Improving a nanobody against an Actinospica anti-sigma factor antagonist

The surface this nanobody covers is mostly helical, with a few loop residues alongside, and it mixes hydrophobic, polar and charged side chains. It belongs to an anti-sigma factor antagonist from Actinospica.

Target sequence: MTPLEVQVDRDRPQAAVVTVRGEIDLTSAPRLREALIPAVEQGTTVLELSGVDFCDSSGLRVLVEAGHTARDGATSLRLAAVSPAVMQVLELVSAVEFFAMFPDVETALKD

Starting nanobody: QVQLQESGGGLVQPGGSLRLSCTASESILKNIILGWYRQISGKERELVARILGGSSITDYSDSVKGRFTITRDNTKNTVYLQMNSLKRGDTAVYYCNAEKLRDLEFDDIWGQGTQVTVSS

Modelled complex:
Amino acid sequence: MTPLEVQVDRDRPQAAVVTVRGEIDLTSAPRLREALIPAVEQGTTVLELSGVDFCDSSGLRVLVEAGHTARDGATSLRLAAVSPAVMQVLELVSAVEFFAMFPDVETALKD
Amino acid sequence: QVQLQESGGGLVQPGGSLRLSCTASESILKNIILGWYRQISGKERELVARILGGSSITDYSDSVKGRFTITRDNTKNTVYLQMNSLKRGDTAVYYCNAEKLRDLEFDDIWGQGTQVTVSS
Repeated sequence: MTPLEVQVDRDRPQAAVVTVRGEIDLTSAPRLREALIPAVEQGTTVLELSGVDFCDSSGLRVLVEAGHTARDGATSLRLAAVSPAVMQVLELVSAVEFFAMFPDVETALKD
Repeated sequence: QVQLQESGGGLVQPGGSLRLSCTASESILKNIILGWYRQISGKERELVARILGGSSITDYSDSVKGRFTITRDNTKNTVYLQMNSLKRGDTAVYYCNAEKLRDLEFDDIWGQGTQVTVSS
């Protein structure tokens, strides 16, 4: 079992960068949620997902909640380097169109 | 509107097995989440298992991992919950659920529930 690692980088005043590595499942999703939702509430947030090697419906729910939170709060959630595991889940529920996606963090930060 | 009907509940001894079925009144779409929840008397409804439609991607609560298995048969519009090694703490009303994502919100459809009782 690969534990979920979540890093939040707020070095830039205009955006937070949240980096996620490992598996997003029912057990680990709360750790992602606790980092991601406050970031999105505070402002533009780039979520870097290249290190996510498993995602289930629990992970999907966190992403959907974060997207909804950004829309409601007039902030922005940007997905960078979405891994195949996460992309598969988004495609299965026709959710790809709801998210702004970028090949990497640098591109996502340029808006 | 899709309607969900559960069946397969009943009385079983500790250590026993049951298989719950949930049949949808219309075809189950690939882009929905199917699941089983339960309500233990005096407690709030809690997740048991979910499966993403069109895939074998599943998630389970810790309390049932290794004992319960969610599966589906799209040709029969049915989702199943195989419940093995049942414990008295598994006694609950079990509800089938279908969730569809619309505009970053989940719309839920619930079945009426089926009682599972684990007692000697």

Residues are numbered sequentially along each chain, not by an antibody scheme; CDR1, CDR2 and CDR3 are the nanobody's binding loops. All structures and affinity changes here are computed and would need testing in the laboratory. Each round modifies the current lead, initially the starting nanobody, and is compared with it.

Round 1. With aspartate in place of Glu99 and glutamate in place of Leu101, both in CDR3, predicted affinity falls sharply. Glu99 forms a salt bridge with the target's Arg61, while Leu101 rests against its Val64, Ala95 and Phe98. The variant has no reliable pose, but a shortened acid and a charge on a hydrophobic patch are both plausible causes.

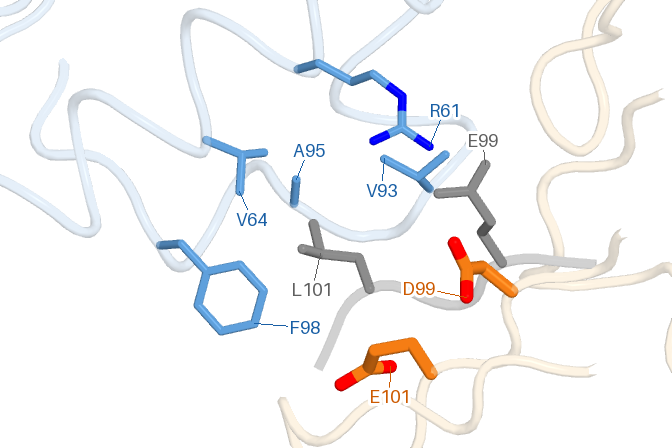
Asp99 and Glu101 overlaid on the lead's pose near target Arg61, Val64 and Phe98, with old side chains gray, new ones orange and target residues blue. Dashes in these pictures mark polar contacts in a single prediction; the discussion ignores those that don't recur across predictions.

Round 2. Serine in place of Lys30 and valine in place of Ile33 in CDR1, with isoleucine in place of Phe106 in CDR3, make predicted affinity fall. Ser30 gains only glancing contacts, Val33 loosens against the target's Ser57, and Ile106 keeps target Arg61 and Val64 but loses Leu60. Two contacts elsewhere also disappear. The smaller side chains may underfill the interface.

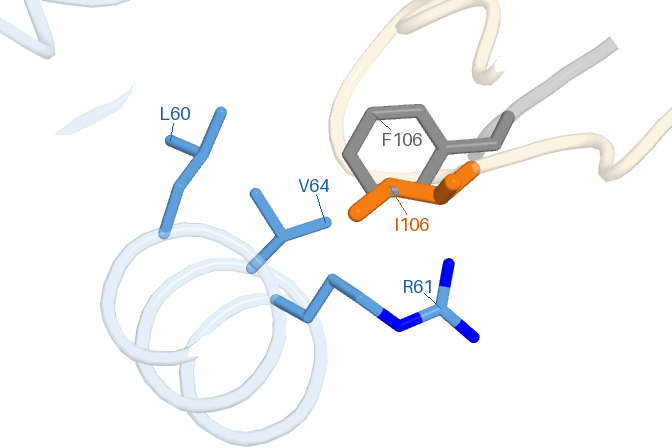
Isoleucine in place of Phe106, beside target Leu60, Arg61 and Val64.

Round 3. Given tryptophan in place of Asn31 in CDR1 and glycine in place of Glu105 in CDR3, the design suffers a large fall in predicted affinity. In the lead, Asn31 touches the target's Val93 and Glu105 hydrogen-bonds to its His68. Glycine removes that bonding side chain and may loosen the loop, though without a dependable model neither substitution can be singled out.

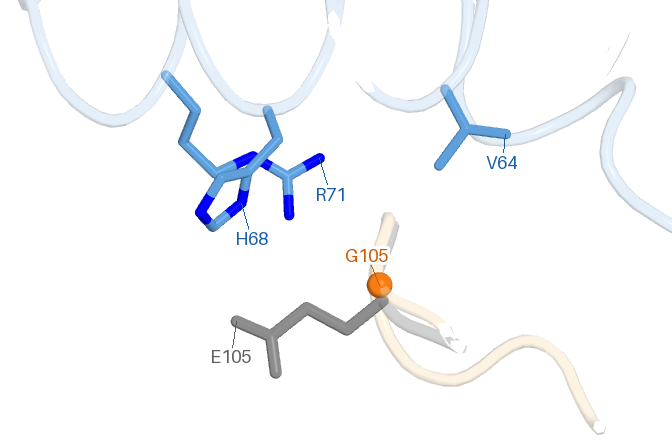
Glycine in place of Glu105, with target Val64, His68 and Arg71.

Round 4. CDR2 takes valine in place of Arg50, threonine in place of Ser55 and leucine in place of Ile57, and predicted affinity falls. Arg50 hydrogen-bonds to the target's Ser57 and Ser58, which valine's side chain cannot do. The lead's Ser55 meets target Leu92, and Ile57 meets Asp56 and Gln88. What becomes of these contacts is unclear because the variant's placement is uncertain.

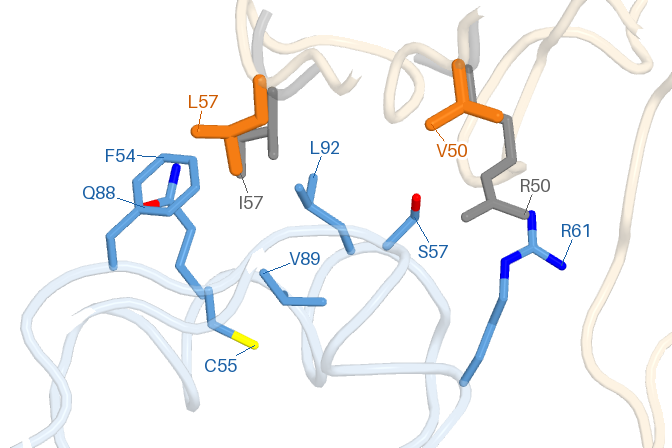
Leu57 and Val50 near target Ser57, Arg61, Gln88 and Leu92.

Round 5. Tryptophan in place of Glu99, the sole substitution, brings a steep fall in predicted affinity. No trustworthy pose emerges. A bulky neutral ring cannot reproduce the salt bridge to the target's Arg61, so lost charge pairing, crowding or both probably explain the result.

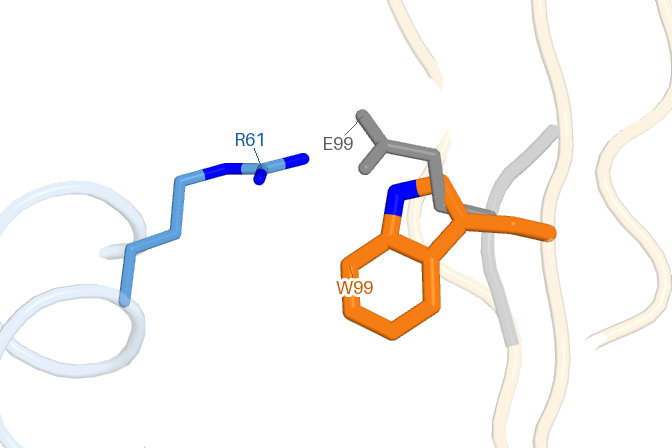
Tryptophan in place of Glu99, overlaid on the lead's pose beside target Arg61.

Round 6. With isoleucine in place of Leu52 in CDR2, plus glutamate in place of Asp103 and arginine in place of Glu105 in CDR3, predicted affinity rises. Each keeps its target partners: Ile52 lies against Ser57, Val89 and Leu92, Glu103 pairs with Arg71, and Arg105 hydrogen-bonds to His68. The contacts therefore do not explain the gain. All three substitutions enter the new lead.

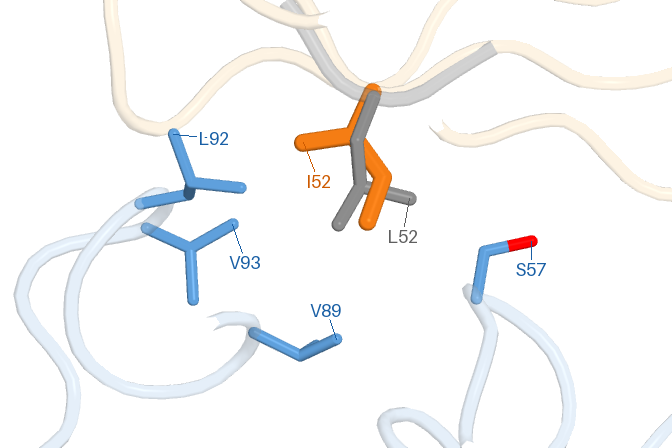
Isoleucine in place of Leu52, among target Ser57, Val89, Leu92 and Val93.

Round 7. Predicted affinity falls with valine in place of Ile52. One carbon shorter, valine still reaches the target's Ser57 and Leu92 but loses Val89. The binder's Asp59 gains a hydrogen bond to the backbone of target Ser57, apparently too little to compensate. Hydrophobic reach seems to matter here.

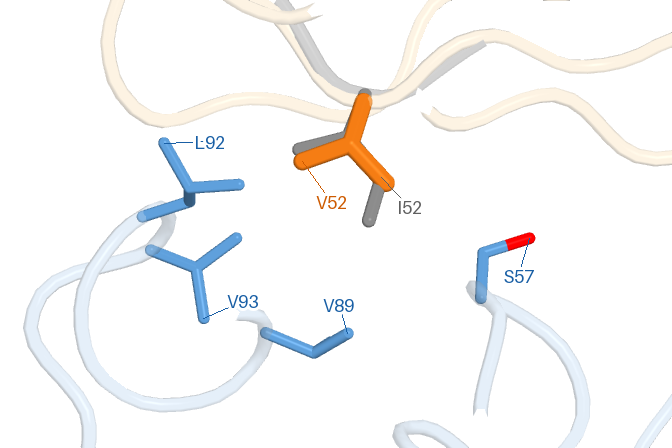
Valine in place of Ile52, facing target Ser57, Val89, Leu92 and Val93.

Round 8. Glycine in place of Ser55 and histidine in place of Leu104 send predicted affinity far down. Ser55 touches the target's Leu92, while Leu104, in CDR3, nestles among target Val64, Gly67, His68, Arg71, Phe98 and Phe99. The variant cannot be placed with confidence. Polar histidine may suit this largely hydrophobic pocket poorly, although glycine could contribute.

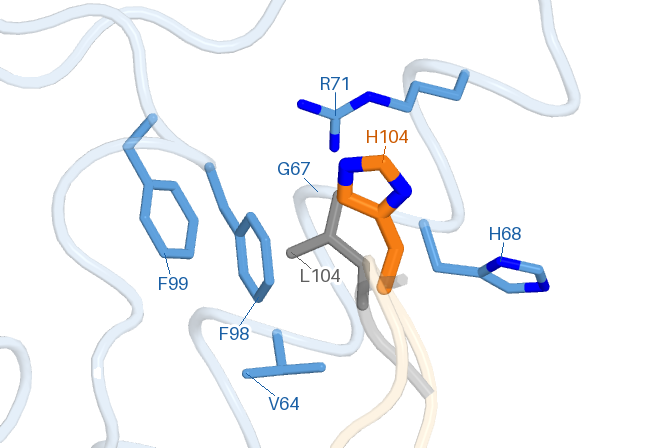
Histidine in place of Leu104, with target Val64, His68, Phe98 and Phe99.

Round 9. The substitutions are tyrosine in place of Lys30, valine in place of Asn31 and methionine in place of Phe106; predicted affinity falls heavily. Neither CDR1 replacement holds a contact, and Asn31's hydrogen bond to the target's Ser94 goes. Met106 retains target Val64 but gives up Leu60 and Arg61, suggesting that a flexible chain covers this surface less well than a flat ring. New packing by the binder's Ile32 and Ile52 does not rescue the design.

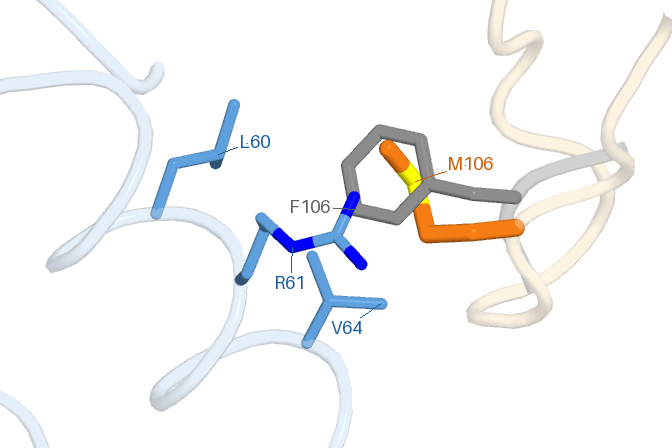
Methionine in place of Phe106, next to target Leu60, Arg61 and Val64.

Round 10. Phenylalanine in place of Leu104 leaves predicted affinity essentially unchanged. The ring meets the same pocket residues, while the binder's Leu101 loses target Ala95 and Arg105 stops packing against His68. The pocket seems to accept a larger hydrophobic group without rewarding it, and the lead keeps leucine.

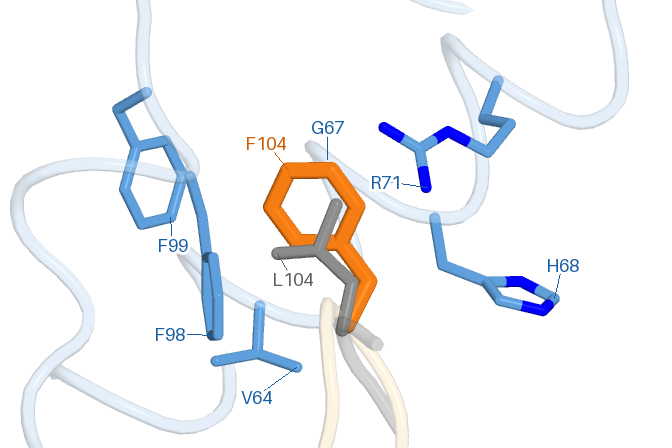
Phenylalanine in place of Leu104, among target Val64, His68, Phe98 and Phe99.

Round 11. When CDR2 carries asparagine in place of Ile52, aspartate in place of Gly54 and asparagine in place of Asp59, predicted affinity falls steeply. No reliable complex results. The first two put polar groups where the lead approaches the target's hydrophobic Leu92. The third removes a like charge near target Asp56, but may disturb Asp59's hydrogen bonds to Ser57 and Ser58.

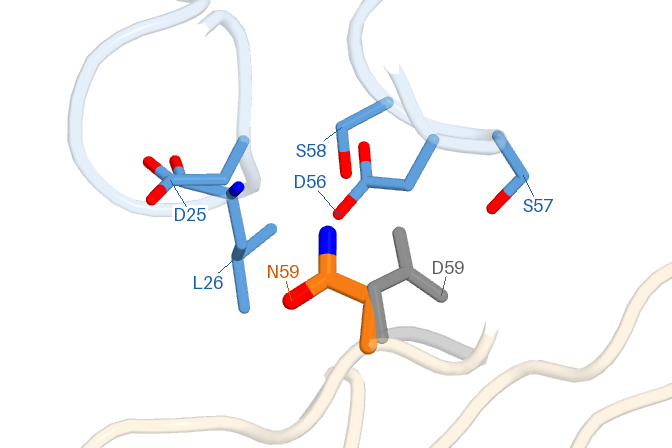
Asparagine in place of Asp59, overlaid on the lead's pose near target Asp56, Ser57 and Ser58.

Round 12. Methionine in place of Ile33, tyrosine in place of Ile57 and valine in place of Phe106 produce a large fall in predicted affinity. In the lead, these positions touch the target's Ser57, its Asp56, and its Leu60, Arg61 and Val64, respectively. The new pose is uncertain, but losing the ring at 106 is again a suspect.

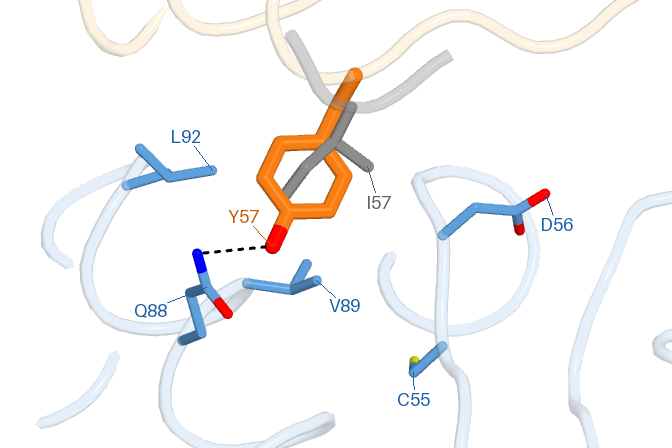
Tyrosine in place of Ile57, near target Asp56, Gln88 and Leu92.

Round 13. With tyrosine in place of Ile33, lysine in place of Arg50 and tyrosine in place of Leu101, predicted affinity falls a long way. The variant finds no convincing pose. The tyrosines may crowd sites by the target's Ser57 and Val64, and lysine keeps arginine's charge but lacks the branched, planar group suited to bonding both target serines.

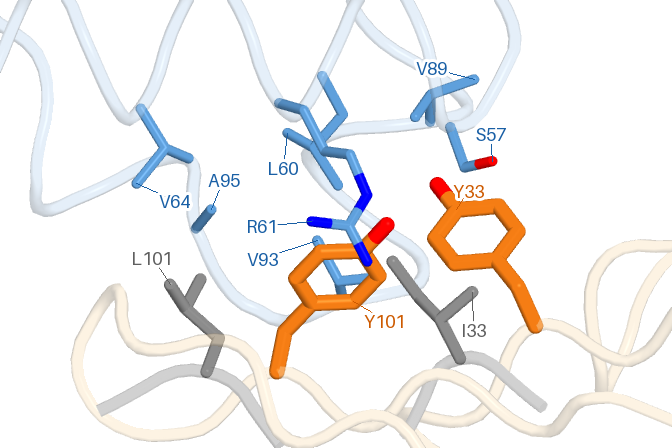
Tyr101 and Tyr33 near target Ser57, Leu60, Val64 and Ala95.

Round 14. Alanine in place of Ile32 in CDR1 and alanine in place of Thr58 in CDR2 make predicted affinity rise. Ile32 had no lasting contact, Thr58 only grazed the target's Asp56, and neither alanine engages the target steadily. The binder's Asn31 gains a hydrogen bond to the backbone of target Leu92, so the benefit may come from how the loops settle. Both alanines join the lead.

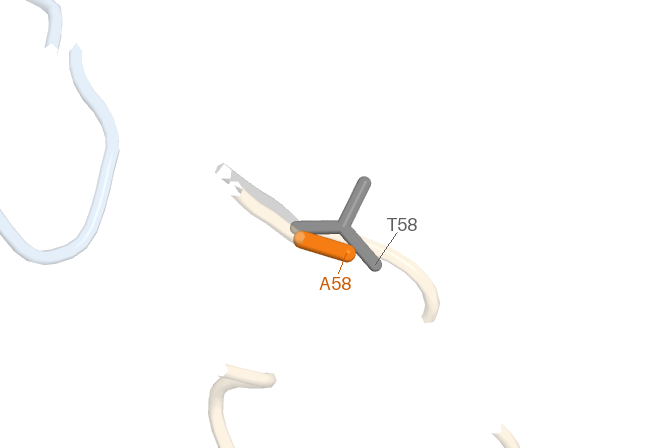
Alanine in place of Thr58, with no target residue close enough to draw.

Round 15. Predicted affinity falls sharply with leucine in place of Arg50, lysine in place of Ile57 and serine in place of Arg105. Leu50 loses the hydrogen bonds to the target's serines, and Lys57 trades packing on Asp56 for faint contacts. Ser105 forfeits a hydrogen bond to target His68 and a salt bridge that Arg105 now makes with Asp72. The Glu103 salt bridge to Arg71 also breaks. These losses probably outweigh a new bond from the binder's Leu104 backbone to His68.

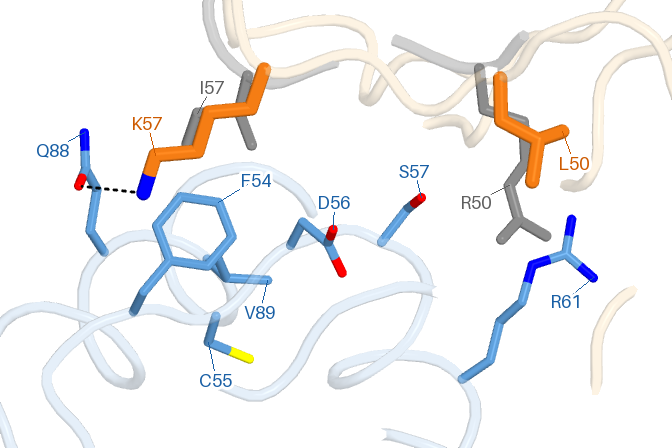
Lys57 and Leu50 near target Asp56, Ser57, Arg61 and Gln88.

Round 16. Lysine in place of Ile33 and arginine in place of Phe106 cause a major fall in predicted affinity. Both original side chains lie against the target's Leu60, and Phe106 also covers Arg61 and Val64. With no dependable pose, a reasonable inference is that positive charges suit neither the hydrophobic surface nor the nearby arginine.

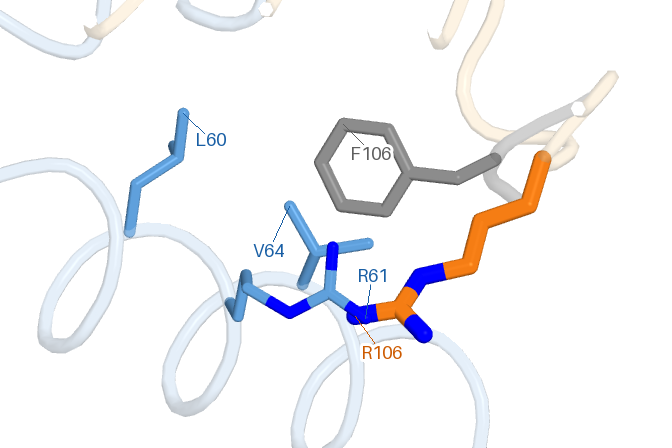
Arginine in place of Phe106, overlaid on the lead's pose by target Leu60, Arg61 and Val64.

Round 17. Serine in place of Lys30, this time alone, leaves predicted affinity about level. Lysine had no steady partner; serine brushes the target's Leu92, while the binder's Asn31 loses its bond to that residue's backbone. This suggests that round 2's decline came from its other substitutions. Lys30 stays.

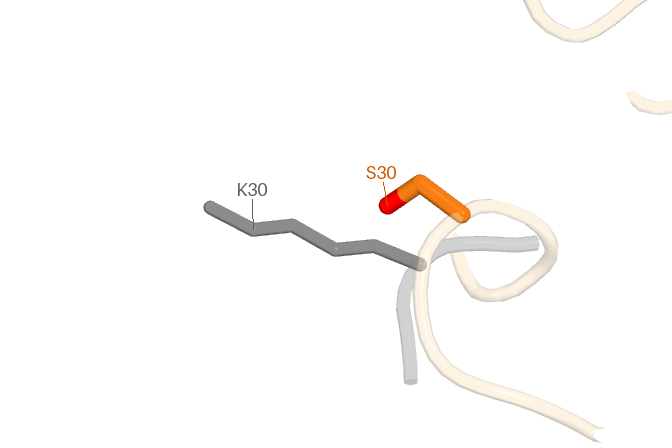
Serine in place of Lys30, with no target residue near enough to show.

Round 18. With phenylalanine in place of Asn31, predicted affinity rises. The hydrogen bond to the target's Leu92 backbone disappears, and the ring makes no stable contact itself. Elsewhere, the binder's Ala32 gains packing on target Val93, Ile33 on Arg61 and Ile52 on Asp56, while Leu101 loses Ala95. The benefit appears indirect, perhaps a reseating of CDR1, and the substitution is kept.

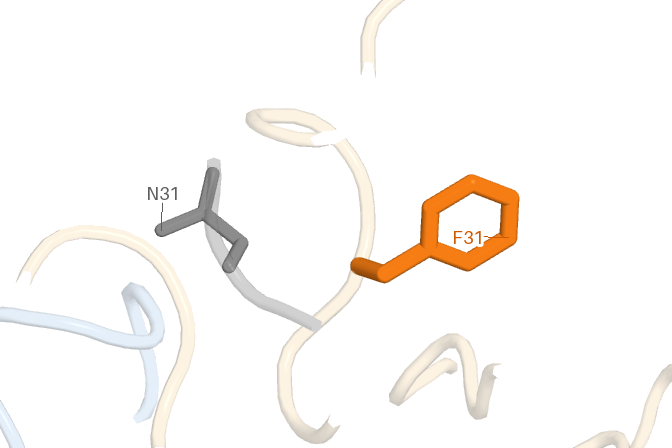
Phenylalanine in place of Asn31, with the old binder overlaid on the new pose and no target residue in drawing range.

The round 18 design is the best overall, with a confidently modelled interface and predicted affinity far above the starting nanobody's. It carries Phe31, Ala32, Ile52, Ala58, Glu103 and Arg105.

Final nanobody: QVQLQESGGGLVQPGGSLRLSCTASESILKFAILGWYRQISGKERELVARIIGGSSIADYSDSVKGRFTITRDNTKNTVYLQMNSLKRGDTAVYYCNAEKLRELRFDDIWGQGTQVTVSS

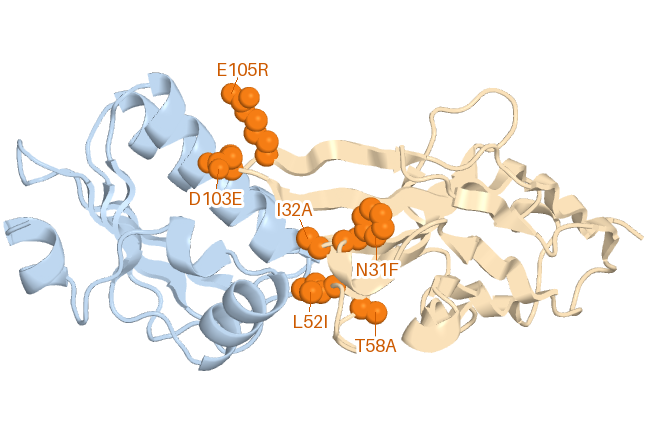
The final complex, with the target pale blue, the binder pale orange and side chains that differ from the start as orange spheres.

For this target, the predictions favor hydrophobic cover flanked by matched polar partners. On the binder, that means leucine or phenylalanine at 104 for the pocket by target Phe98 and Phe99, Phe106 and Ile33 over Leu60 and Arg61, Leu101 against Val64, and isoleucine at 52, long enough to reach Val89. The favored polar residues are the binder's Glu99 for target Arg61, an acid at 103 for Arg71, Arg50 and Asp59 for Ser57 and Ser58, and a long polar side chain at 105 beside His68. Phe31 and the paired alanines at 32 and 58 appear to help indirectly.

The predictions disfavor shortening residue 52 and putting tryptophan at 99. They also argue against replacing Arg50 or Phe106 and against putting polar or charged groups on the hydrophobic patches, though those lessons are less certain because they rest on combined substitutions.